# Fitting an antibody to a surface of charged and oily side chains

A protein surface that mixes charged and hydrophobic side chains poses a chemical problem: a binder must cover the oily groups without stripping water from charges that it leaves unpaired. Our example was the B5 domain of the phenylalanine--tRNA ligase beta subunit from Staphylococcus haemolyticus.

The target sequence: SFVTPIDITAEKVNKTIGFNLSNDEIQSIFRQLGFETTLKGETLTVNVPSRRKDITIKEDLIEEVARIYGYDEIPS

The starting antibody Fv: VH: QVQLVQSGAEVKKPGSSVKVSCKASGGTFSTDAISWVRQAPGQGLEYLGYITFIIIKARYNQKFKGRVTITADKSTSTAYMELSSLRSEDTAVYYCARESLAYYSDDALDYWGQGTMVTVSS VL: DVVMTQSPLSLPVTLGQPASISCRSSQSVVYRHGITLLYWFQQRPGQSPRRLIYKASNRDSGVPDRFSGSGSGTDFTLKISRVEAEDVGVYYCMQSLLGRETFGQGTKLEIK

Co-folded model of the target and the binder:
């Protein structure tokens, strides 16, 4: 009752941020953040705790993956 | 409380390499990133790159890409920074610093190591 | 790249008087949902940097209330309401947008 479920696919994540992550890798990122995550077919349901008020839509989850996995370069 | 303890000072010759360690303790680090920052004598802070413990994946400041290698050992909560082809202008104090990736208030560089002086001289 | 520009670079201050340090970013450092990824650090002589302010205006635990941060978008200010001898050091602003941290040049605060 203290979570917000958000659905997402690995295809959408990878297409949006240019990565090639597996479902297992994406689930691992979210689970290590403390988000319960289940996979049914191609759809990941990510249960976002209320402490993460910055995550309300799938685009927010995609940004979290980008932040955690990292960008390829850091400009000087 | 979180602590970052770095390896000791190094004196190196030009053309060689140095590897500095940064051991994290006093907390949970599976969702942390360790950033590396250097400071030449009398100069400001310069960001080198970071590594996350979630994926063990390093990212680099493009200025240093090709010379810096950042690695980590998740089992010991230790990050490493190796700088190769050393030059005199690489003389600096090298710091590690933590970022928590788990929380909304995400605390970029909230804890810093004590610094490691690297002196490059012939 | 987000360029962080501090002003002044040298700040002599009389004990007990206020001090103000400006930081300007070359582009907005506001992240999703209005979160401002702007940070202030203090480096006392011979010491590692210490974070003072996170997300523009939030004081870290143990930081005296005479320190305050403010600003929005691209213009930020660190204020010290009454400077004490222990405040001597170099102050840096930093942005953390998209994991691409960049620092200002530093402001050296001295007691005159």
């Amino acid at each position: 009752s203290f979570v917000t479920p958000i659905d997402i696919t690995a295809e959408k994540v990878n297409k949006t941020i240019g990565f090639n992550l597996s479902n297992d890798e994406i689930q691992s990122i979210f689970r290590q953040l403390g988000f319960e995550t289940t996979l049914k077919g191609e759809t990941l349901t990510v249960n976002v705790p209320s402490r993460r008020k910055d995550i309300t839509i799938k685009e927010d989850l995609i940004e979290e993956v980008a932040r955690i996995y990292g960008y390829d370069e850091i400009p000087s | 409380q979180v602590q970052l303890v770095q390896s000791g000072a190094e004196v190196k010759k030009p053309g060689s390499s140095v590897k500095v360690s940064c051991k994290a303790s006093g907390g949970t680090f599976s969702t942390d990133a360790i950033s590396w920052v250097r400071q030449a004598p009398g100069q400001g802070l310069e960001y080198l790159g970071y590594i996350t413990f979630i994926i063990i994946k390093a990212r680099y400041n493009q200025k240093f890409k090709g010379r810096v290698t950042i690695t980590a050992d998740k089992s010991t909560s230790t990050a490493y920074m190796e700088l190769s082809s050393l030059r005199s202008e690489d003389t600096a104090v090298y710091y590690c610093a933590r970022e928590s990736l788990a929380y909304y208030s995400d605390d970029a560089l909230d804890y810093w190591g004590q610094g490691t002086m690297v002196t490059v001289s012939s | 790249d987000v360029v962080m520009t501090q002003s002044p670079l040298s700040l002599p201050v009389t004990l007990g008087q206020p001090a103000s340090i400006s930081c300007r970013s070359s582009q907005s450092v506001v992240y999703r949902h209005g979160i401002t990824l702007l940070y202030w650090f203090q480096q006392r002589p011979g010491q590692s940097p210490r974070r003072l302010i996170y997300k523009a205006s939030n004081r870290d635990s143990g930081v005296p209330d005479r320190f305050s941060g403010s600003g929005s978008g691209t213009d930020f200010t660190l204020k010290i309401s009454r400077v004490e001898a222990e405040d001597v050091g170099v102050y840096y602003c930093m942005q953390s947008l998209l994991g691409r941290e960049t620092f200002g040049q530093g402001t050296k605060l001295e007691i005159k």

Antibody residues are prefixed VH or VL, target residues have no prefix, and numbering runs sequentially along each chain. All structures and outcomes were computed predictions, so real binding may differ.

## Candidate 1

We began with VH K57→R in CDR-H2, VH A102→L in CDR-H3 and VL L98→R in CDR-L3. The starting antibody had no reliable placement, so its contacts were unknown. Predicted binding improved greatly, and this became the parent sequence.

VH R57 lay against Y69, hydrogen-bonded to its backbone and paired with E73. VH L102 covered L33 and made a backbone hydrogen bond to R51, while VL R98 met Y71 and formed a salt bridge with E63. Charge pairing and hydrophobic burial plausibly both helped, though no substitution was isolated.

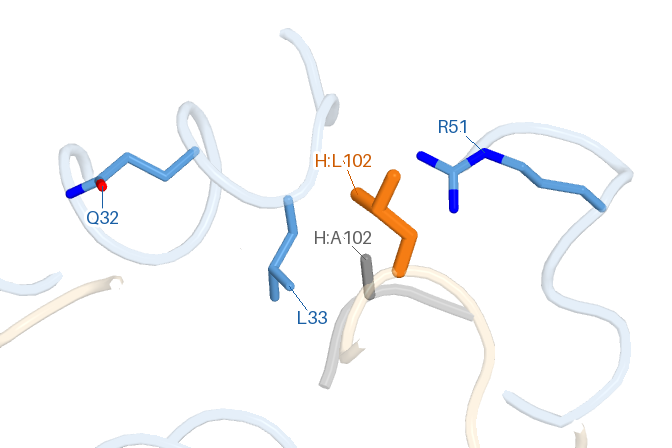
VH A102→L, with the old side chain gray, the new one orange, and target Q32, L33 and R51 blue. The close-ups each come from a single predicted structure, whose polar contacts are dashed; only those that persist from model to model count as bonds in the text.

## Candidate 2

Next came VH I34→T, VH I54→L and VH L102→A. The first position had no lasting contact, the second touched Q32 and I68, and the third touched L33 and R51. Predicted binding was reduced.

VH L54 added I29 but lost a backbone hydrogen bond to Q32. VH A102 bonded through its backbone to R52 and no longer covered L33. Either loss could have mattered.

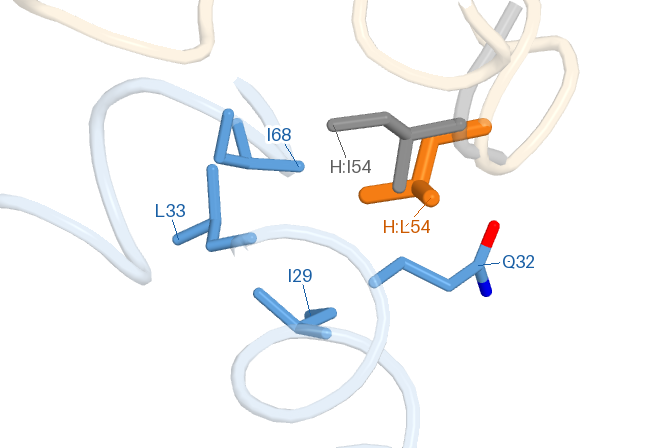
VH I54→L beside target I29, Q32, L33 and I68.

## Candidate 3

VH I55→V shortened a side chain resting on I68 and Y69, while VH L102→F enlarged the one on L33. Predicted binding was essentially unchanged, and the parent sequence stayed. Valine touched I29 and Y69, and phenylalanine touched L33 and R51, suggesting an even exchange of packing.

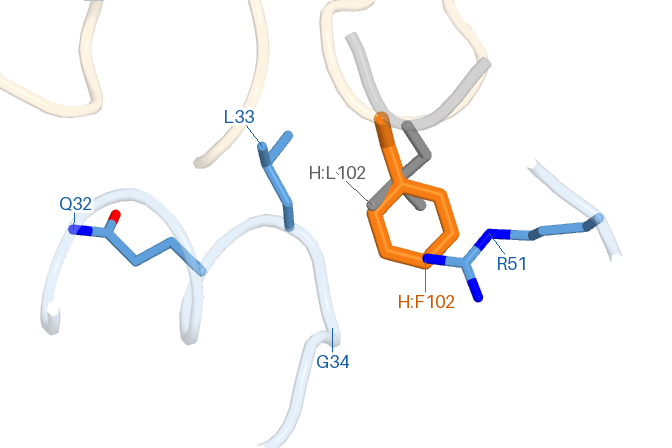
VH L102→F near target L33 and R51.

## Candidate 4

VH Y103→D and VH Y104→E put acids in place of CDR-H3 tyrosines that leaned on R51 and R67, respectively. Predicted binding was sharply reduced, and the antibody could no longer be placed reliably. Acids near arginines look attractive, but they are costly to dehydrate and may not have replaced the packing of the rings.

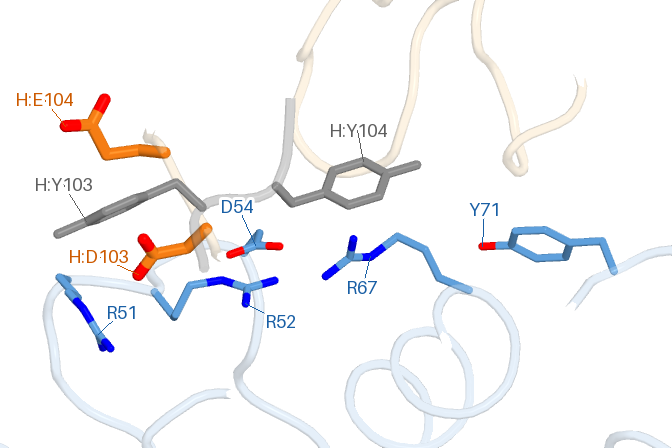
VH Y103→D and VH Y104→E near target R51, R52 and R67.

## Candidate 5

Here the substitutions were VH L101→Q and, in CDR-L1, VL Y31→K. The leucine had touched R67 and I68, and the tyrosine had hydrogen-bonded to E63. Predicted binding was probably reduced.

Glutamine added a hydrogen bond to R67 and lysine formed a salt bridge with E63, but each stopped packing against that partner. The polar gains perhaps failed to repay the lost burial.

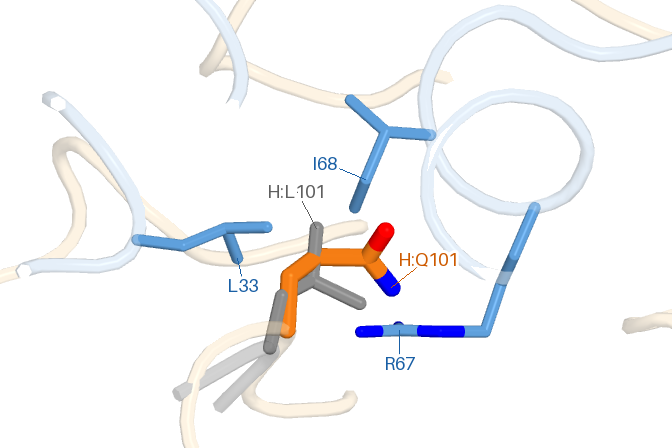
VH L101→Q beside target L33, R67 and I68.

## Candidate 6

VL R100→K altered a CDR-L3 residue that formed a salt bridge with D72. This left predicted binding about the same, and it was not kept. Lysine settled against I74 and P75, while VH R57 took up pairing with D72, possibly compensating.

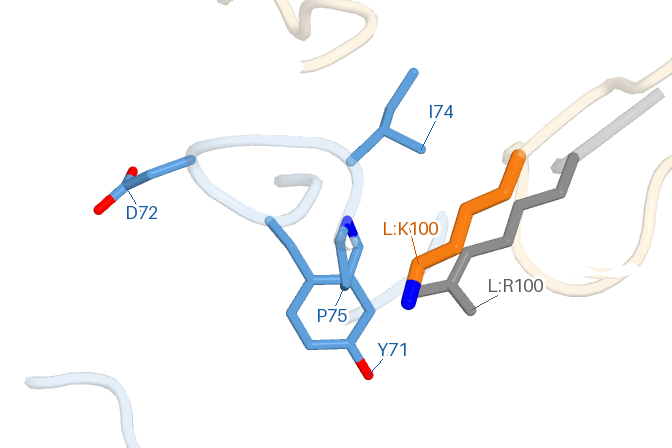
VL R100→K near target D72, I74 and P75.

## Candidate 7

This candidate combined VH E99→D, VH L101→W and VL R32→K. The glutamate had only grazed R67, the leucine had contacted R67 and I68, and the arginine had paired with D60. A large reduction in predicted binding followed, with no dependable pose. Tryptophan may have crowded the helix, or lysine may have paired less well than arginine.

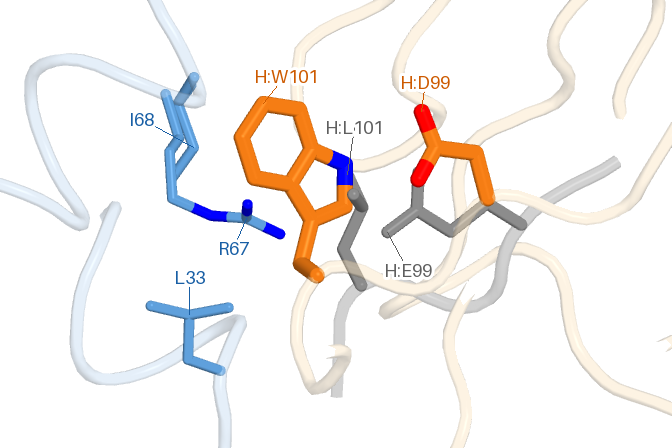
VH L101→W and VH E99→D near target L33, R67 and I68.

## Candidate 8

VH Y104→R replaced a ring lying against R67 with a positive side chain. Predicted binding was roughly unchanged, so the parent sequence stood. The arginine still lay against R67 despite their like charges, which suggested that this position did not require an aromatic ring.

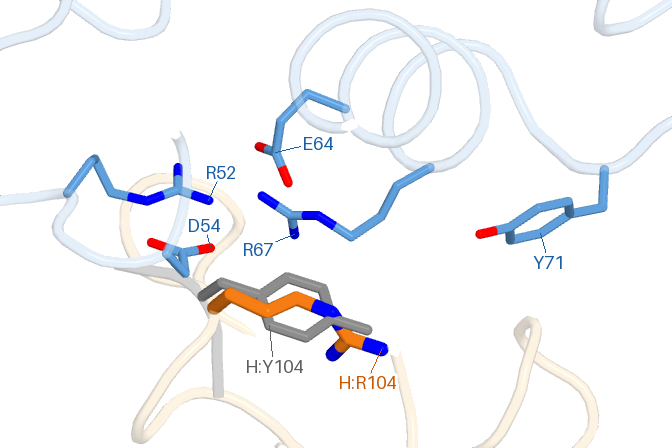
VH Y104→R among target R52, E64 and R67.

## Candidate 9

VH Y104→P exchanged the same tyrosine on R67 for proline. Predicted binding improved, giving a new parent sequence.

Proline touched both R52 and R67, although VH L101 stopped packing against R67 and VH L102 lost its hydrogen bond to R51. Because proline restricts the backbone, it may have held CDR-H3 in a shape that suited the site.

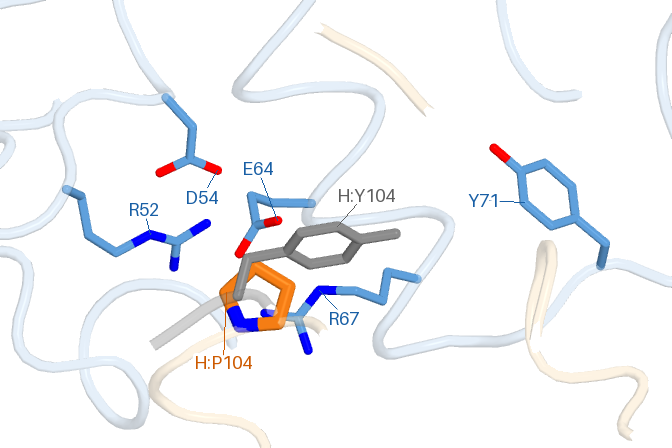
VH Y104→P among target R52, E64 and R67.

## Candidate 10

Two arginines changed together, through VH R57→W and VL R32→K. The first had hydrogen-bonded to Y69, and the second had formed salt bridges with D54, D60 and E64. Predicted binding was greatly reduced, leaving no trustworthy pose.

Arginine can donate hydrogen bonds in several directions, which neither replacement fully reproduces. VL R32→K had now accompanied two lost poses, but never alone.

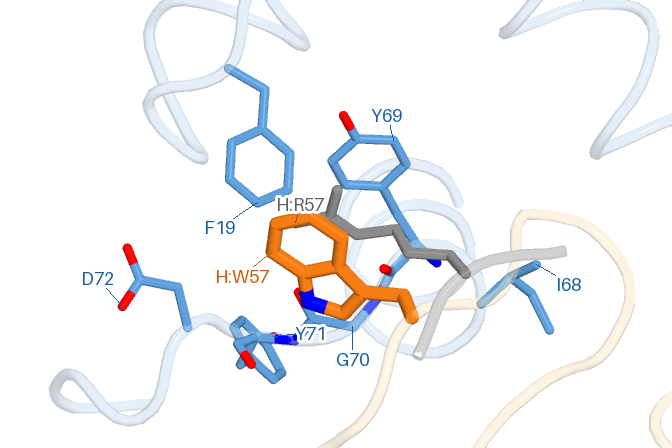
VH R57→W near target F19, Y69 and D72.

## Candidate 11

VH L102→Y came with VL R98→L. The leucine had contacted L33 and R52, while the arginine had paired with E63 and hydrogen-bonded to Y71. Together they strongly reduced predicted binding.

Tyrosine engaged R51 rather than L33. VL L98 rested on R67 and Y71 but could make neither of the arginine's polar bonds, a likely part of the cost.

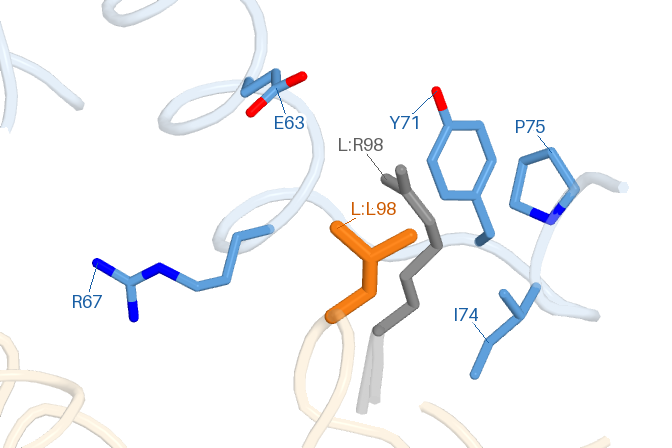
VL R98→L beside target E63, R67 and Y71.

## Candidate 12

What about VH L102→Y alone, replacing the leucine on L33? Predicted binding was reduced, though less steeply, implying that VL R98→L had added harm of its own.

Tyrosine reached L33 and R51, but hydrogen bonds from VH I54 to Q32, VH R57 to the Y69 side chain and VH L101 to R67 disappeared. In this background, the larger ring may have unsettled its neighbours.

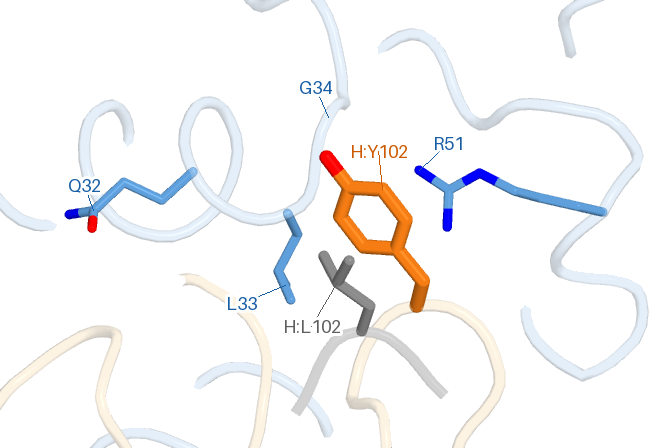
VH L102→Y near target Q32, L33 and R51.

## Candidate 13

VH I55→V returned, now with VL S96→D in CDR-L3. The isoleucine had touched I29 and Y69, and the serine had no persistent contact. The result was improved predicted binding, and both substitutions entered the parent sequence.

Valine fitted against I29, I68 and Y69, and VH T52 gained a hydrogen bond to the I68 backbone, perhaps reflecting a closer seating of CDR-H2. Yet valine had brought no net gain in candidate 3, and the aspartate, still without a steady contact, could have acted indirectly.

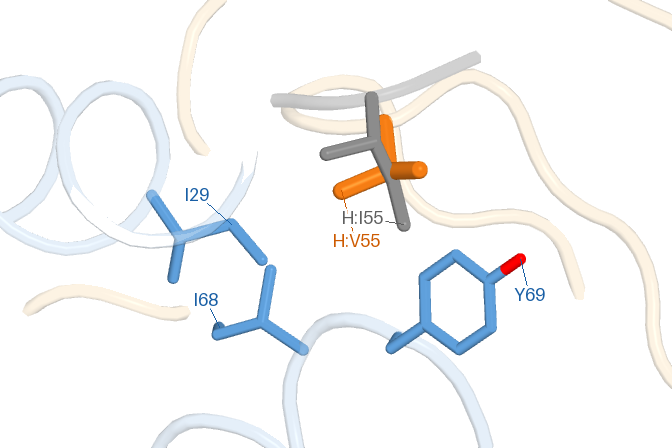
VH I55→V against target I29, I68 and Y69.

## Candidate 14

VH L102→Y and VL R98→L were applied to this parent sequence, where the old residues touched only L33 and Y71, respectively. Again, predicted binding was greatly reduced.

Tyrosine kept L33 and hydrogen-bonded to R51, while leucine met Y71, I74 and P75. These added contacts did not explain the decline. Removing a positive charge near an acidic surface may have contributed, as may the loss of I68 contacts from VH T52 and VH V55.

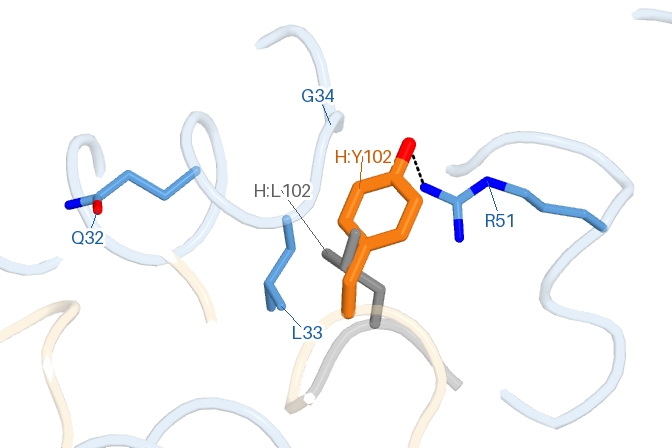
VH L102→Y beside target L33, G34 and R51.

## Candidate 15

VH T52→S trimmed the threonine bonded to the I68 backbone, and VH L102→Y replaced the leucine on L33. Predicted binding held about level, and neither was retained.

Serine merely brushed I68, but tyrosine hydrogen-bonded to R51 and the L33 backbone, possibly offsetting that loss. The cost of tyrosine here apparently depended on its surroundings.

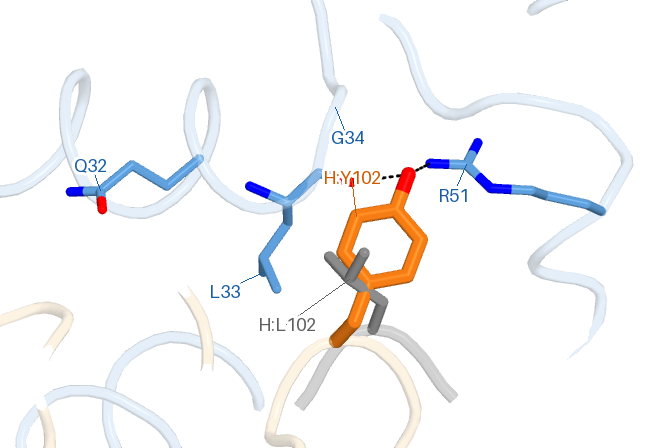
VH L102→Y with target Q32, L33, G34 and R51.

## Candidate 16

VH L101→W was paired with VL R100→N. The leucine had rested on I68 and made a backbone hydrogen bond to R67, while the arginine had no stable contact in this parent sequence. Predicted binding was severely reduced, and no reliable complex emerged. Crowding by tryptophan seemed the likelier cause, echoing candidate 7, although it was never tested alone.

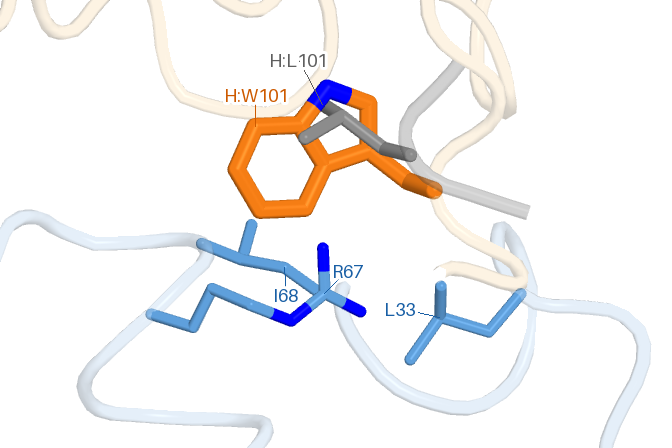
VH L101→W near target L33, R67 and I68.

## What the target asked of a binder

Candidate 13 was the best overall, with predicted binding greatly improved over the start and a moderately confident interface. It carried VH I55→V, VH K57→R, VH A102→L, VH Y104→P, VL S96→D and VL L98→R.

Its sequence: VH: QVQLVQSGAEVKKPGSSVKVSCKASGGTFSTDAISWVRQAPGQGLEYLGYITFIVIRARYNQKFKGRVTITADKSTSTAYMELSSLRSEDTAVYYCARESLLYPSDDALDYWGQGTMVTVSS VL: DVVMTQSPLSLPVTLGQPASISCRSSQSVVYRHGITLLYWFQQRPGQSPRRLIYKASNRDSGVPDRFSGSGSGTDFTLKISRVEAEDVGVYYCMQDLRGRETFGQGTKLEIK

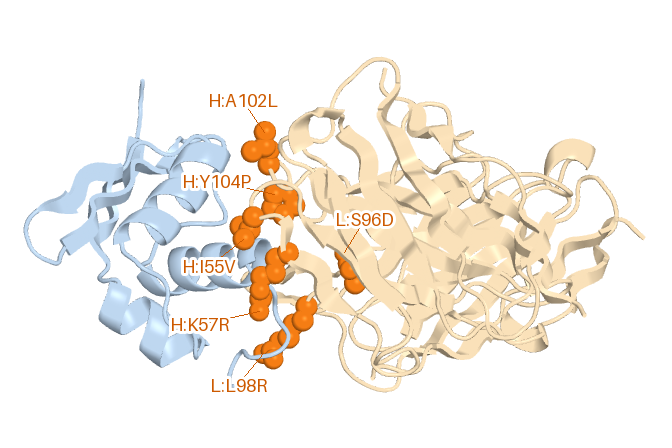
The final complex, with the target pale blue, the binder pale orange and side chains that differ from the start as orange spheres.

The predictions favored medium-sized aliphatic side chains over the target's hydrophobic patch: VH I54, VH V55, VH L101 and VH L102 together covered I29, L33, I68 and Y69. Beside them, VH T52 bonded to the I68 backbone. Against R52 and R67 they favored VH P104, the only gain traced to a single substitution.

Around that patch, they favored arginines and other hydrogen-bonding residues: VH R57 on Y69, VH R59 on D72, VL R98 on Y71, VL Y31 on E63, and VL R32 and VL H33 on D60.

They argued against leucine at VL 98 and offered no gain for aromatic rings at VH 102. Combinations containing tryptophan at VH 57 or VH 101, lysine at VL 32, or acids at both VH 103 and VH 104 also fared poorly, although the blame within each remained unresolved.